# An antibody against LexA, one side chain at a time

The target is LexA from Bacillota, the transcriptional repressor of the bacterial DNA damage response.

Target sequence: MYSNLYYKQVEILNFIKYSTNENGYSPSIREIAKGVNLNSSSTVFCHLKKLEKLGYIKRKPNQPRSIIVLD

Starting antibody Fv: VH: EVQLVQSGAEVKKPGASVKVSCKASGYTSRKGAYHWVRQAPGQGLEWIGGINLSLDVDFYRRKFQGRVTMTADTSTSTVYMELSSLRSEDTAVYYCARTKSFSLYFAYWGQGTLVTVSS VL: DVQVTQSPSSLSASVGDRVTITCRSSESLSGGPGSLGLSWYLHKPGKAPQLLIYERKKRASGVPDRFSGSGSGTDFTLTISSLQPEDFATYYCQQSHGLPWTFGQGTKVEIK

Here is the predicted structure of the unmutated complex.
């Protein structure tokens, strides 16, 4: 049985990497939601806060398109 | 640089269990997941499952569900895979592998542990 | 489950040859983030597998530039532009687009 939380967070990280590489800037929260097939930007935001707390990304609060995936 | 060192080879009888350890050393990030991959004689690589210590979750391939348990001791930087109800077809070299960051590829590999299951 | 199938299963080649190995997935790894879940490994008997290519086309640290990855959708390729003696090994593609993660059956590269 696979963890949906783990897989969805992986999808989000990969979408940010892919989108940034294609466009030259990071995606918005709404673009992430669409890209990983989530209906709610607030759900994406919750994932992003958890990923940031765990050290997988950094972002600037209240600044759109500021997400950087950390190594 | 991460280095993964596994416990030594094991010989087991059918029905027994085996617990393989994998100790991480060097520069280790708290980010990433530890996975186990095996190779039976004459076969390719087979993913067994993994554990993400940051998220405190484990995930196993369906065919191993119920027979495999992955645990960790963070104080010693060691992860374990225990496989129970062993069969002869479980004879394989078992590798631990680690992802880099939250990635989905295995950047670091242990040296492998041969587990032989024979009557 | 997503299956990946490699072609060929084995090949014989000489030092200096261009070698191409293909990996075909049973489901499209989309042109978006799913395509990042395709990697290639080198494996020699008695040694641990070694990451060669990650996220479809990125070379891992220390991997010579004669190794390259390409492809999208269902069809992916590992190319060795000029085969060296140390490249004698079995090569595996691996998808991590979806759980369970799966490896191709392997391609054994033998020196003539």
């Amino acid at each position: 049985m696979y963890s949906n939380l783990y897989y969805k967070q992986v999808e989000i990280l990969n979408f940010i990497k892919y989108s940034t590489n294609e466009n030259g800037y990071s995606p918005s929260i709404r673009e992430i939601a669409k890209g990983v097939n989530l209906n709610s930007s607030s759900t994406v935001f919750c994932h992003l806060k958890k990923l940031e707390k765990l050290g997988y990304i950094k972002r600037k609060p209240n600044q759109p398109r500021s997400i950087i995936v950390l190594d | 640089e991460v280095q993964l060192v596994q416990s030594g080879a094991e010989v087991k009888k059918p029905g027994a269990s085996v617990k393989v350890s994998c100790k991480a050393s060097g520069y280790t990030s708290r980010k990433g997941a530890y996975h186990w991959v095996r190779q039976a004689p004459g076969q390719g690589l087979e993913w067994i499952g993994g554990i993400n210590l940051s998220l405190d979750v484990d995930f196993y391939r369906r065919k191993f569900q119920g027979r495999v348990t992955m645990t960790a001791d963070t104080s010693t930087s060691t992860v374990y895979m225990e496989l129970s109800s062993l069969r002869s077809e479980d004879t394989a070299v078992y590798y631990c592998a680690r992802t880099k960051s939250f990635s989905l590829y295995f950047a670091y590999w242990g040296q492998g542990t041969l587990v032989t299951v024979s009557s | 489950d997503v299956q990946v199938t490699q072609s060929p299963s084995s090949l014989s080649a000489s030092v200096g040859d261009r070698v191409t190995i293909t990996c075909r997935s049973s489901e499209s790894l989309s042109g978006g983030p799913g395509s990042l879940g395709l990697s290639w490994y080198l494996h020699k008997p008695g040694k641990a597998p070694q990451l060669l290519i990650y996220e479809r086309k990125k070379r891992a640290s220390g991997v010579p530039d004669r190794f390259s990855g390409s492809g999208s959708g269902t069809d992916f390729t590992l190319t060795i532009s000029s085969l060296q003696p140390e490249d004698f090994a079995t090569y595996y593609c691996q998808q991590s687009h979806g759980l369970p993660w799966t490896f191709g059956q392997g391609t054994k590269v033998e020196i003539k």

The site includes a helical stretch of LexA from Y6 to Y18, where aromatic, aliphatic and polar side chains mingle. Around it lie the target's helical K50 and L54 and loop residues such as Y2, Y56 and L70.

HC and LC mark the antibody's heavy and light chains, each numbered sequentially. Every mutant carries one replacement and is compared with the reference, the best design so far. All structures and effects on binding here come from computer predictions, not measurements.

## CDR-L1 and the target helix

P to W at LC position 33 is predicted to boost binding, and this mutant becomes the reference. The starting antibody cannot be placed reliably on LexA, whereas the mutant docks with its tryptophan against target E11, N14, F15 and Y18. The broad indole ring probably helps by spanning neighbouring turns of the helix, which a compact proline could not do.

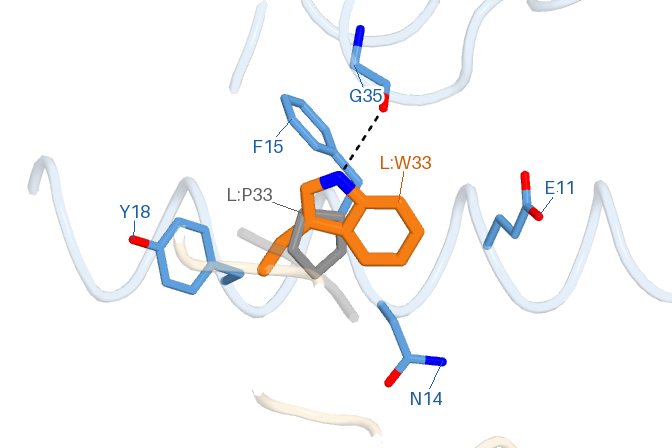
P to W at LC position 33, with the old side chain in gray, the new one in orange, and target E11, N14, F15, Y18 and G35 in blue. These views use one predicted model apiece and draw its polar contacts as dashes; the discussion ignores those that don't recur across predictions.

Next door, G to M at LC position 32 brings a predicted loss. The glycine only grazes target Y18, and with methionine the antibody has no dependable placement. Glycine may matter here more for the loop shapes it allows than for what it touches.

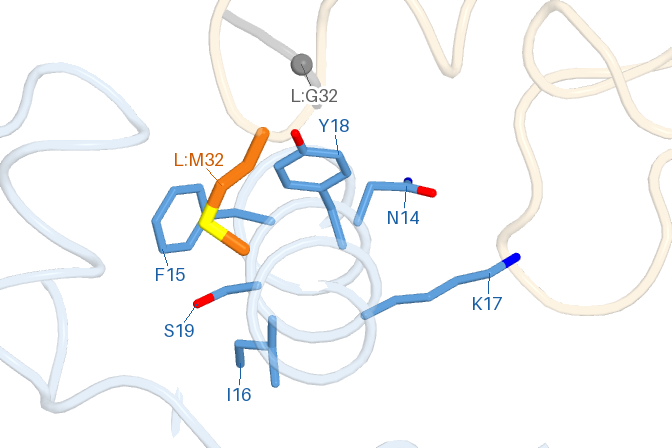
G to M at LC position 32, overlaid on the reference pose beside target N14 through S19.

G to R at LC position 32 is predicted to bind much worse. Again a light touch on target Y18 gives way to an uncertain complex. Both a neutral and a charged long side chain fare poorly, suggesting a need for smallness or flexibility, and the glycine stays.

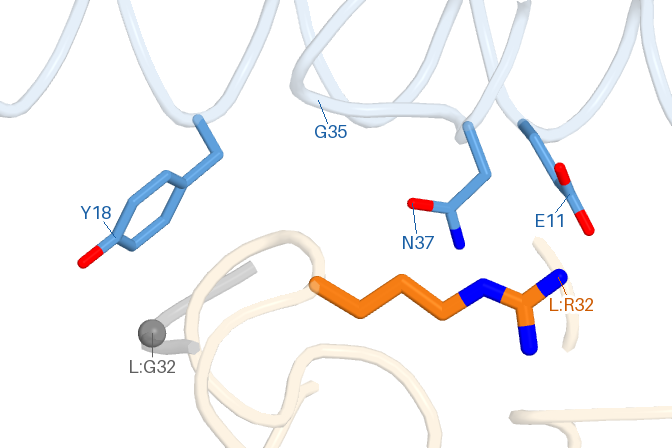
G to R at LC position 32, overlaid on the reference pose with target E11, Y18, G35 and N37.

## CDR-H2 and CDR-L3 around target Y6 and Y7

For F to H at HC position 59, the predicted effect is strongly negative. This CDR-H2 phenylalanine rests against target Y6, while the histidine mutant finds no clear binding position. Histidine keeps a flat ring but is smaller and more polar, so it is probably a poorer partner for the tyrosine.

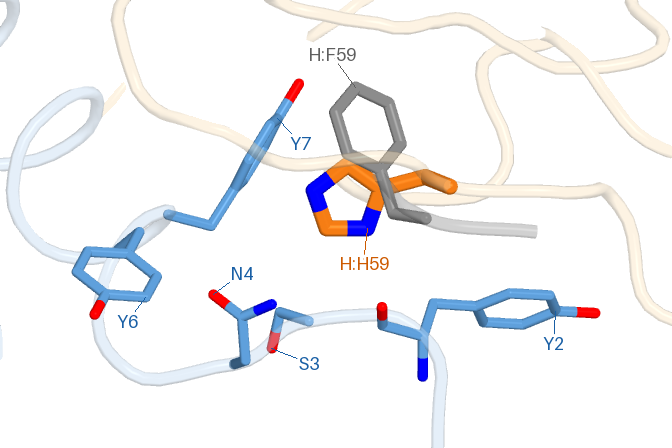
F to H at HC position 59, with target Y2, S3, N4, Y6 and Y7.

In the same loop, N to W at HC position 52 gives a large predicted loss. The asparagine also lies against target Y6, and the docking becomes unreliable with tryptophan. A double ring may simply need more room than this spot offers.

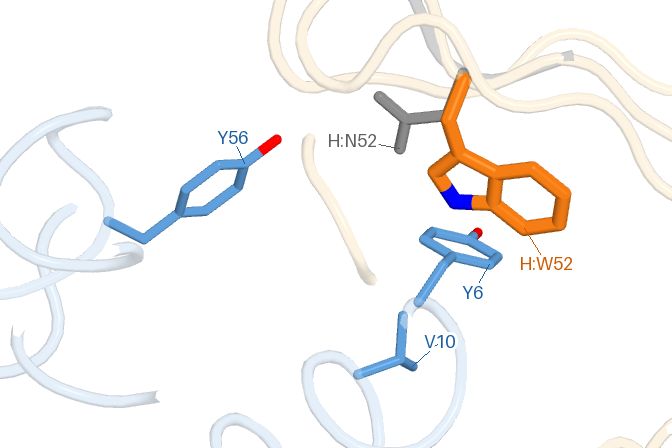
N to W at HC position 52, overlaid on the reference pose with target Y6, V10 and Y56.

W to V at LC position 101, in CDR-L3, is predicted to diminish binding. The tryptophan forms a hydrogen bond with target Y7, whereas valine has no side-chain donor and makes no consistent contact with LexA. The antibody also shifts: HC V57 leaves target Y6, HC L104 leaves target N14, and the backbone of LC S96 loses its hydrogen bond to target Y7. The tryptophan seems to help set the orientation of both chains, and it is retained.

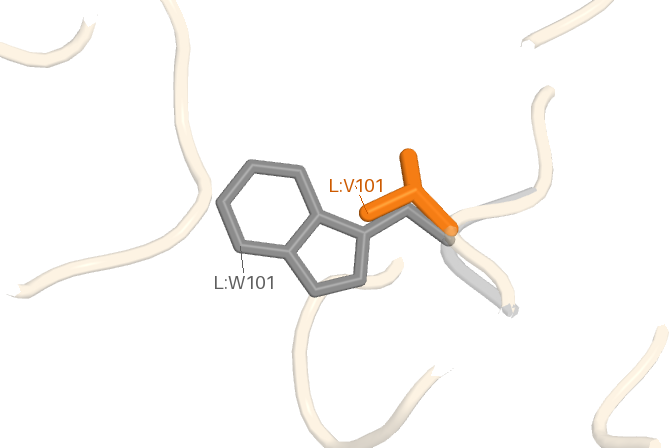
W to V at LC position 101, with the reference overlaid on the mutant's pose and no target residue near enough to draw.

Back in CDR-H2, N to Y at HC position 52 is predicted to bind far worse. Where asparagine meets target Y6, tyrosine leaves the whole arrangement in doubt. Together with the tryptophan mutant, this suggests that large aromatics do not fit, even when they can form hydrogen bonds.

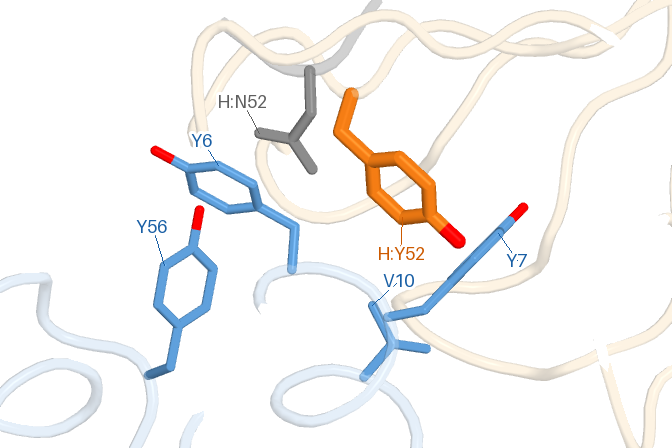
N to Y at HC position 52, with target Y6, Y7, V10 and Y56.

S to Y at LC position 96 has a strongly negative predicted effect. This CDR-L3 serine hydrogen-bonds to target Y7 through its backbone. Tyrosine has the same backbone atoms, yet yields no trustworthy complex, perhaps because its bulk pushes the loop out of position.

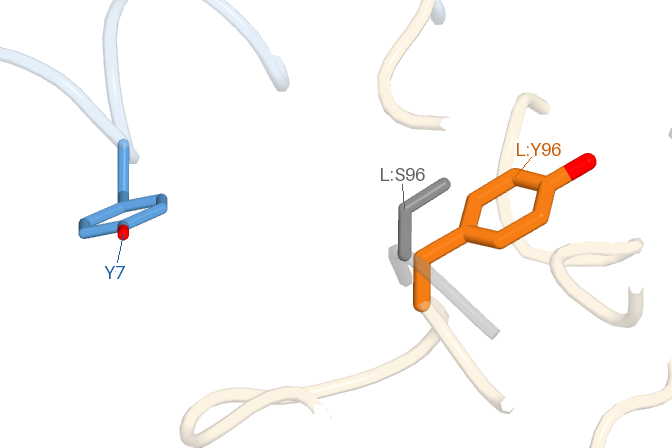
S to Y at LC position 96, with target Y7.

## CDR-H3 between the helix and the target's tail

F to I at HC position 102 is predicted to bind worse. The phenylalanine contacts target L13, N14, K17 and V69, and its backbone hydrogen-bonds to N14. The isoleucine mutant cannot be positioned with confidence, so hydrophobicity alone appears insufficient. Isoleucine branches right beside the backbone, which may be awkward in this loop.

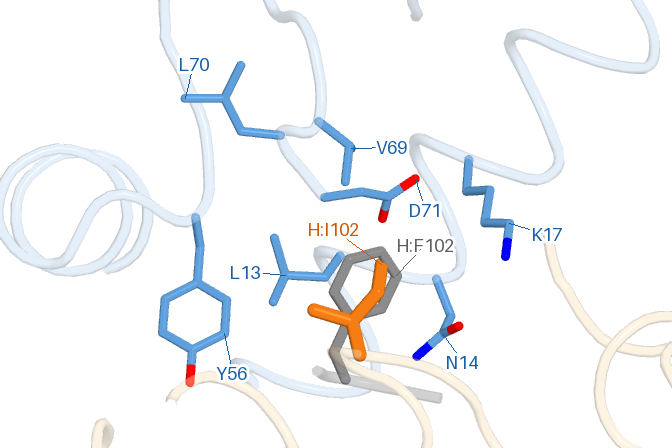
F to I at HC position 102, with target residues including L13, N14, K17, Y56 and V69.

A large predicted loss follows S to I at HC position 101. The serine only brushes target Y56 and L70, and with isoleucine the docking is unresolved. Such faint contacts do not explain so large an effect, though the loop may need a small or polar residue here.

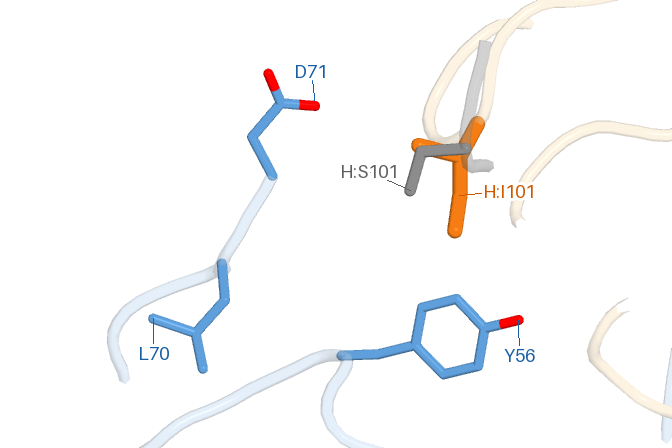
S to I at HC position 101, with target Y56, L70 and D71.

## The light chain's hydrophobic contacts

W to H at LC position 33 is predicted to diminish binding sharply. Tryptophan covers target E11, N14, F15 and Y18, while histidine, like the original proline, gives no reliable complex. This patch appears to need a broad, largely nonpolar surface that neither small ring supplies.

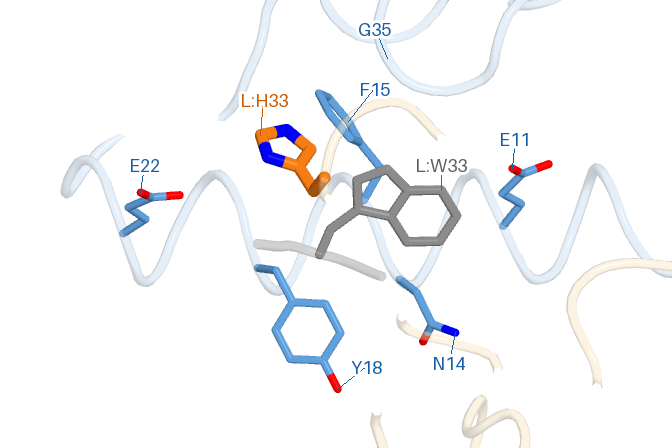
W to H at LC position 33, with target E11, N14, F15, Y18, E22 and G35.

With L to G at LC position 99, the antibody is predicted to bind much worse. This CDR-L3 leucine leans on target Y2 and Y7, and the glycine mutant has no well-defined placement. Deleting the side chain removes the surface that meets those tyrosines and may also loosen the loop.

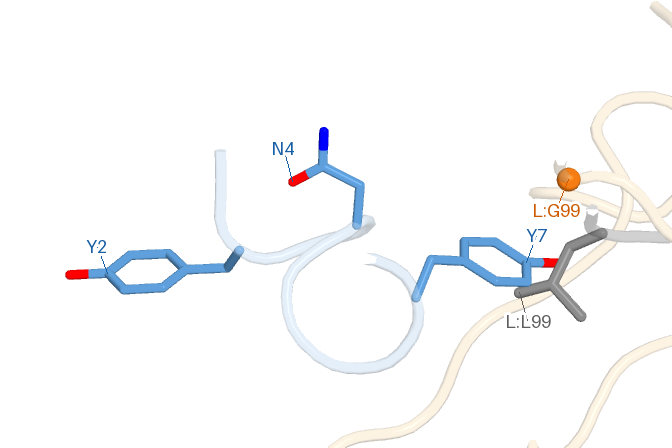
L to G at LC position 99, with target Y2, N4 and Y7.

L to N at LC position 36, in CDR-L1, also carries a large predicted loss. Leucine sits against target N14, but with asparagine the binding position is unclear. The two side chains are similar in size, so polarity is the likelier cause. A polar target residue does not necessarily call for a polar partner.

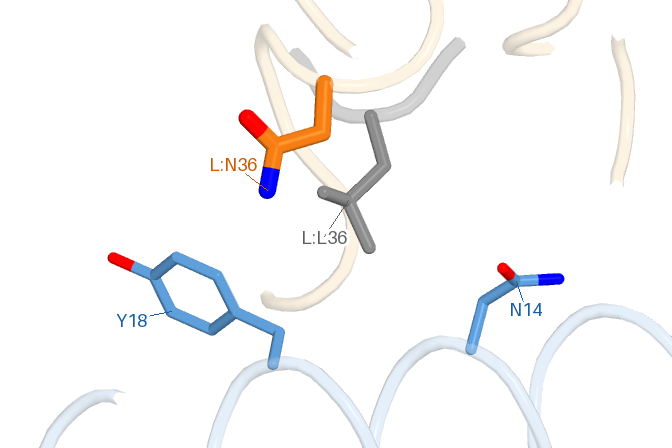
L to N at LC position 36, overlaid on the reference pose with target N14 and Y18.

## The heavy chain loops near target Y56

The reference still differs from the start only by LC W33. For G in place of phenylalanine in CDR-H3, F to G at HC position 102, the predicted effect is strongly negative. Glycine has no side chain to set against target L13, N14, K17 and V69, and the complex becomes uncertain. The backbone hydrogen bond remains chemically possible, but apparently that is not enough.

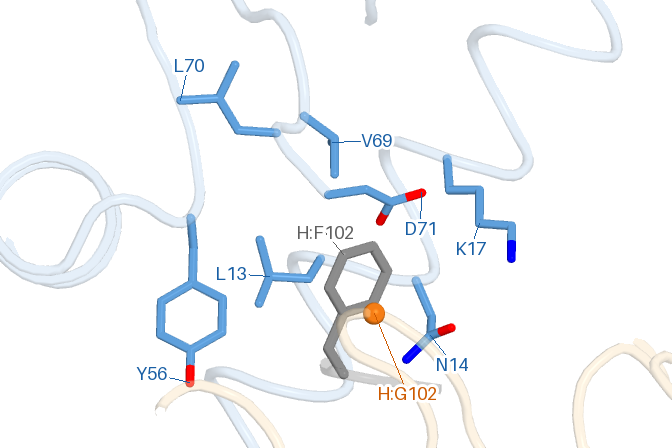
F to G at HC position 102, overlaid on the reference pose with target residues including L13, N14, K17 and V69.

F to L at HC position 102 brings a large predicted gain and becomes the reference. Leucine keeps the contact with target L13 and the backbone hydrogen bond to N14, but now meets target V10 and Y56 instead of packing against N14, K17 and V69. Elsewhere, HC N52 gains a hydrogen bond to target Y56.

Shape offers a plausible reading of this position. Glycine fills nothing, isoleucine branches close to the backbone, and phenylalanine is large and flat. Leucine, branching one carbon further out than isoleucine, seems to fit the hydrophobic patch best.

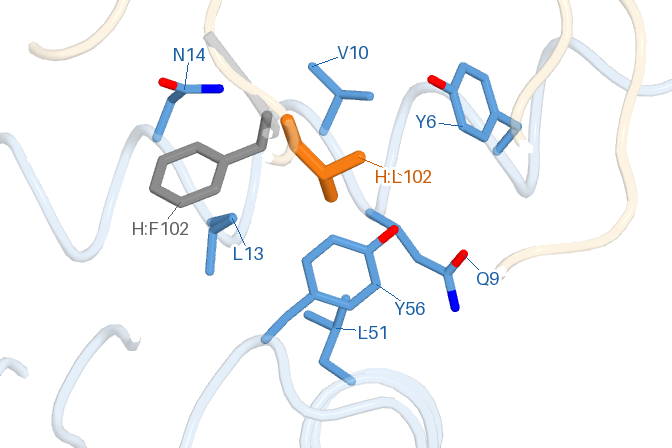
F to L at HC position 102, with target residues including V10, L13, N14 and Y56.

L to F at HC position 55, in CDR-H2, is predicted to bind better and is also kept. Phenylalanine preserves leucine's contacts with target Y6, K50, L54 and Y56 and reaches Q9 as well, while HC N52 moves its hydrogen bond from target Y56 to Y6. The ring probably fills this space more fully. The preference is the reverse of that at HC position 102, so the choice between similar hydrophobic residues depends on the local shape.

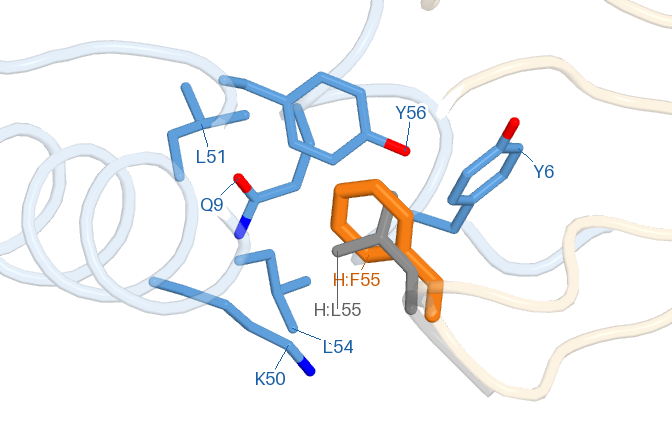
L to F at HC position 55, with target Y6, Q9, K50, L51, L54 and Y56.

## The whole interface

The best design in the series combines P to W at LC position 33, F to L at HC position 102 and L to F at HC position 55. It is predicted to bind far better than the start, and its interface is modelled with confidence.

Final sequence: VH: EVQLVQSGAEVKKPGASVKVSCKASGYTSRKGAYHWVRQAPGQGLEWIGGINLSFDVDFYRRKFQGRVTMTADTSTSTVYMELSSLRSEDTAVYYCARTKSLSLYFAYWGQGTLVTVSS VL: DVQVTQSPSSLSASVGDRVTITCRSSESLSGGWGSLGLSWYLHKPGKAPQLLIYERKKRASGVPDRFSGSGSGTDFTLTISSLQPEDFATYYCQQSHGLPWTFGQGTKVEIK

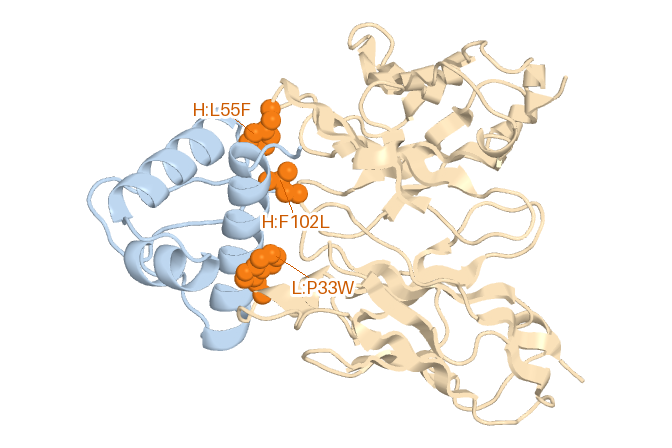
The final complex, with LexA in pale blue, the antibody in pale orange, and the side chains that differ from the start as orange spheres.

Along the target helix, the predictions favor broad, largely nonpolar cover. LC W33 lies across target E11, N14, F15 and Y18 and, in the final complex, hydrogen-bonds to the backbone of target G35. LC L36 and HC L104 add leucines against target N14. LC E55 forms a salt bridge with target K17, though no mutant tests its contribution.

Around target Y56, they favor hydrophobic side chains matched to each space: leucine at HC position 102 and phenylalanine at HC position 55. For the target's N-terminal tyrosines, they favor HC F59 and the compact HC N52 at Y6, the hydrogen-bonding LC W101 at Y7, and LC L99 against Y2 and Y7.

The predictions argue against adding bulk at LC G32, LC S96, HC N52 or HC S101, even where the existing side chain seems to do little. They also disfavor glycine or isoleucine at HC position 102, and smaller or more polar substitutes for LC W33, LC L36, LC L99, LC W101 and HC F59.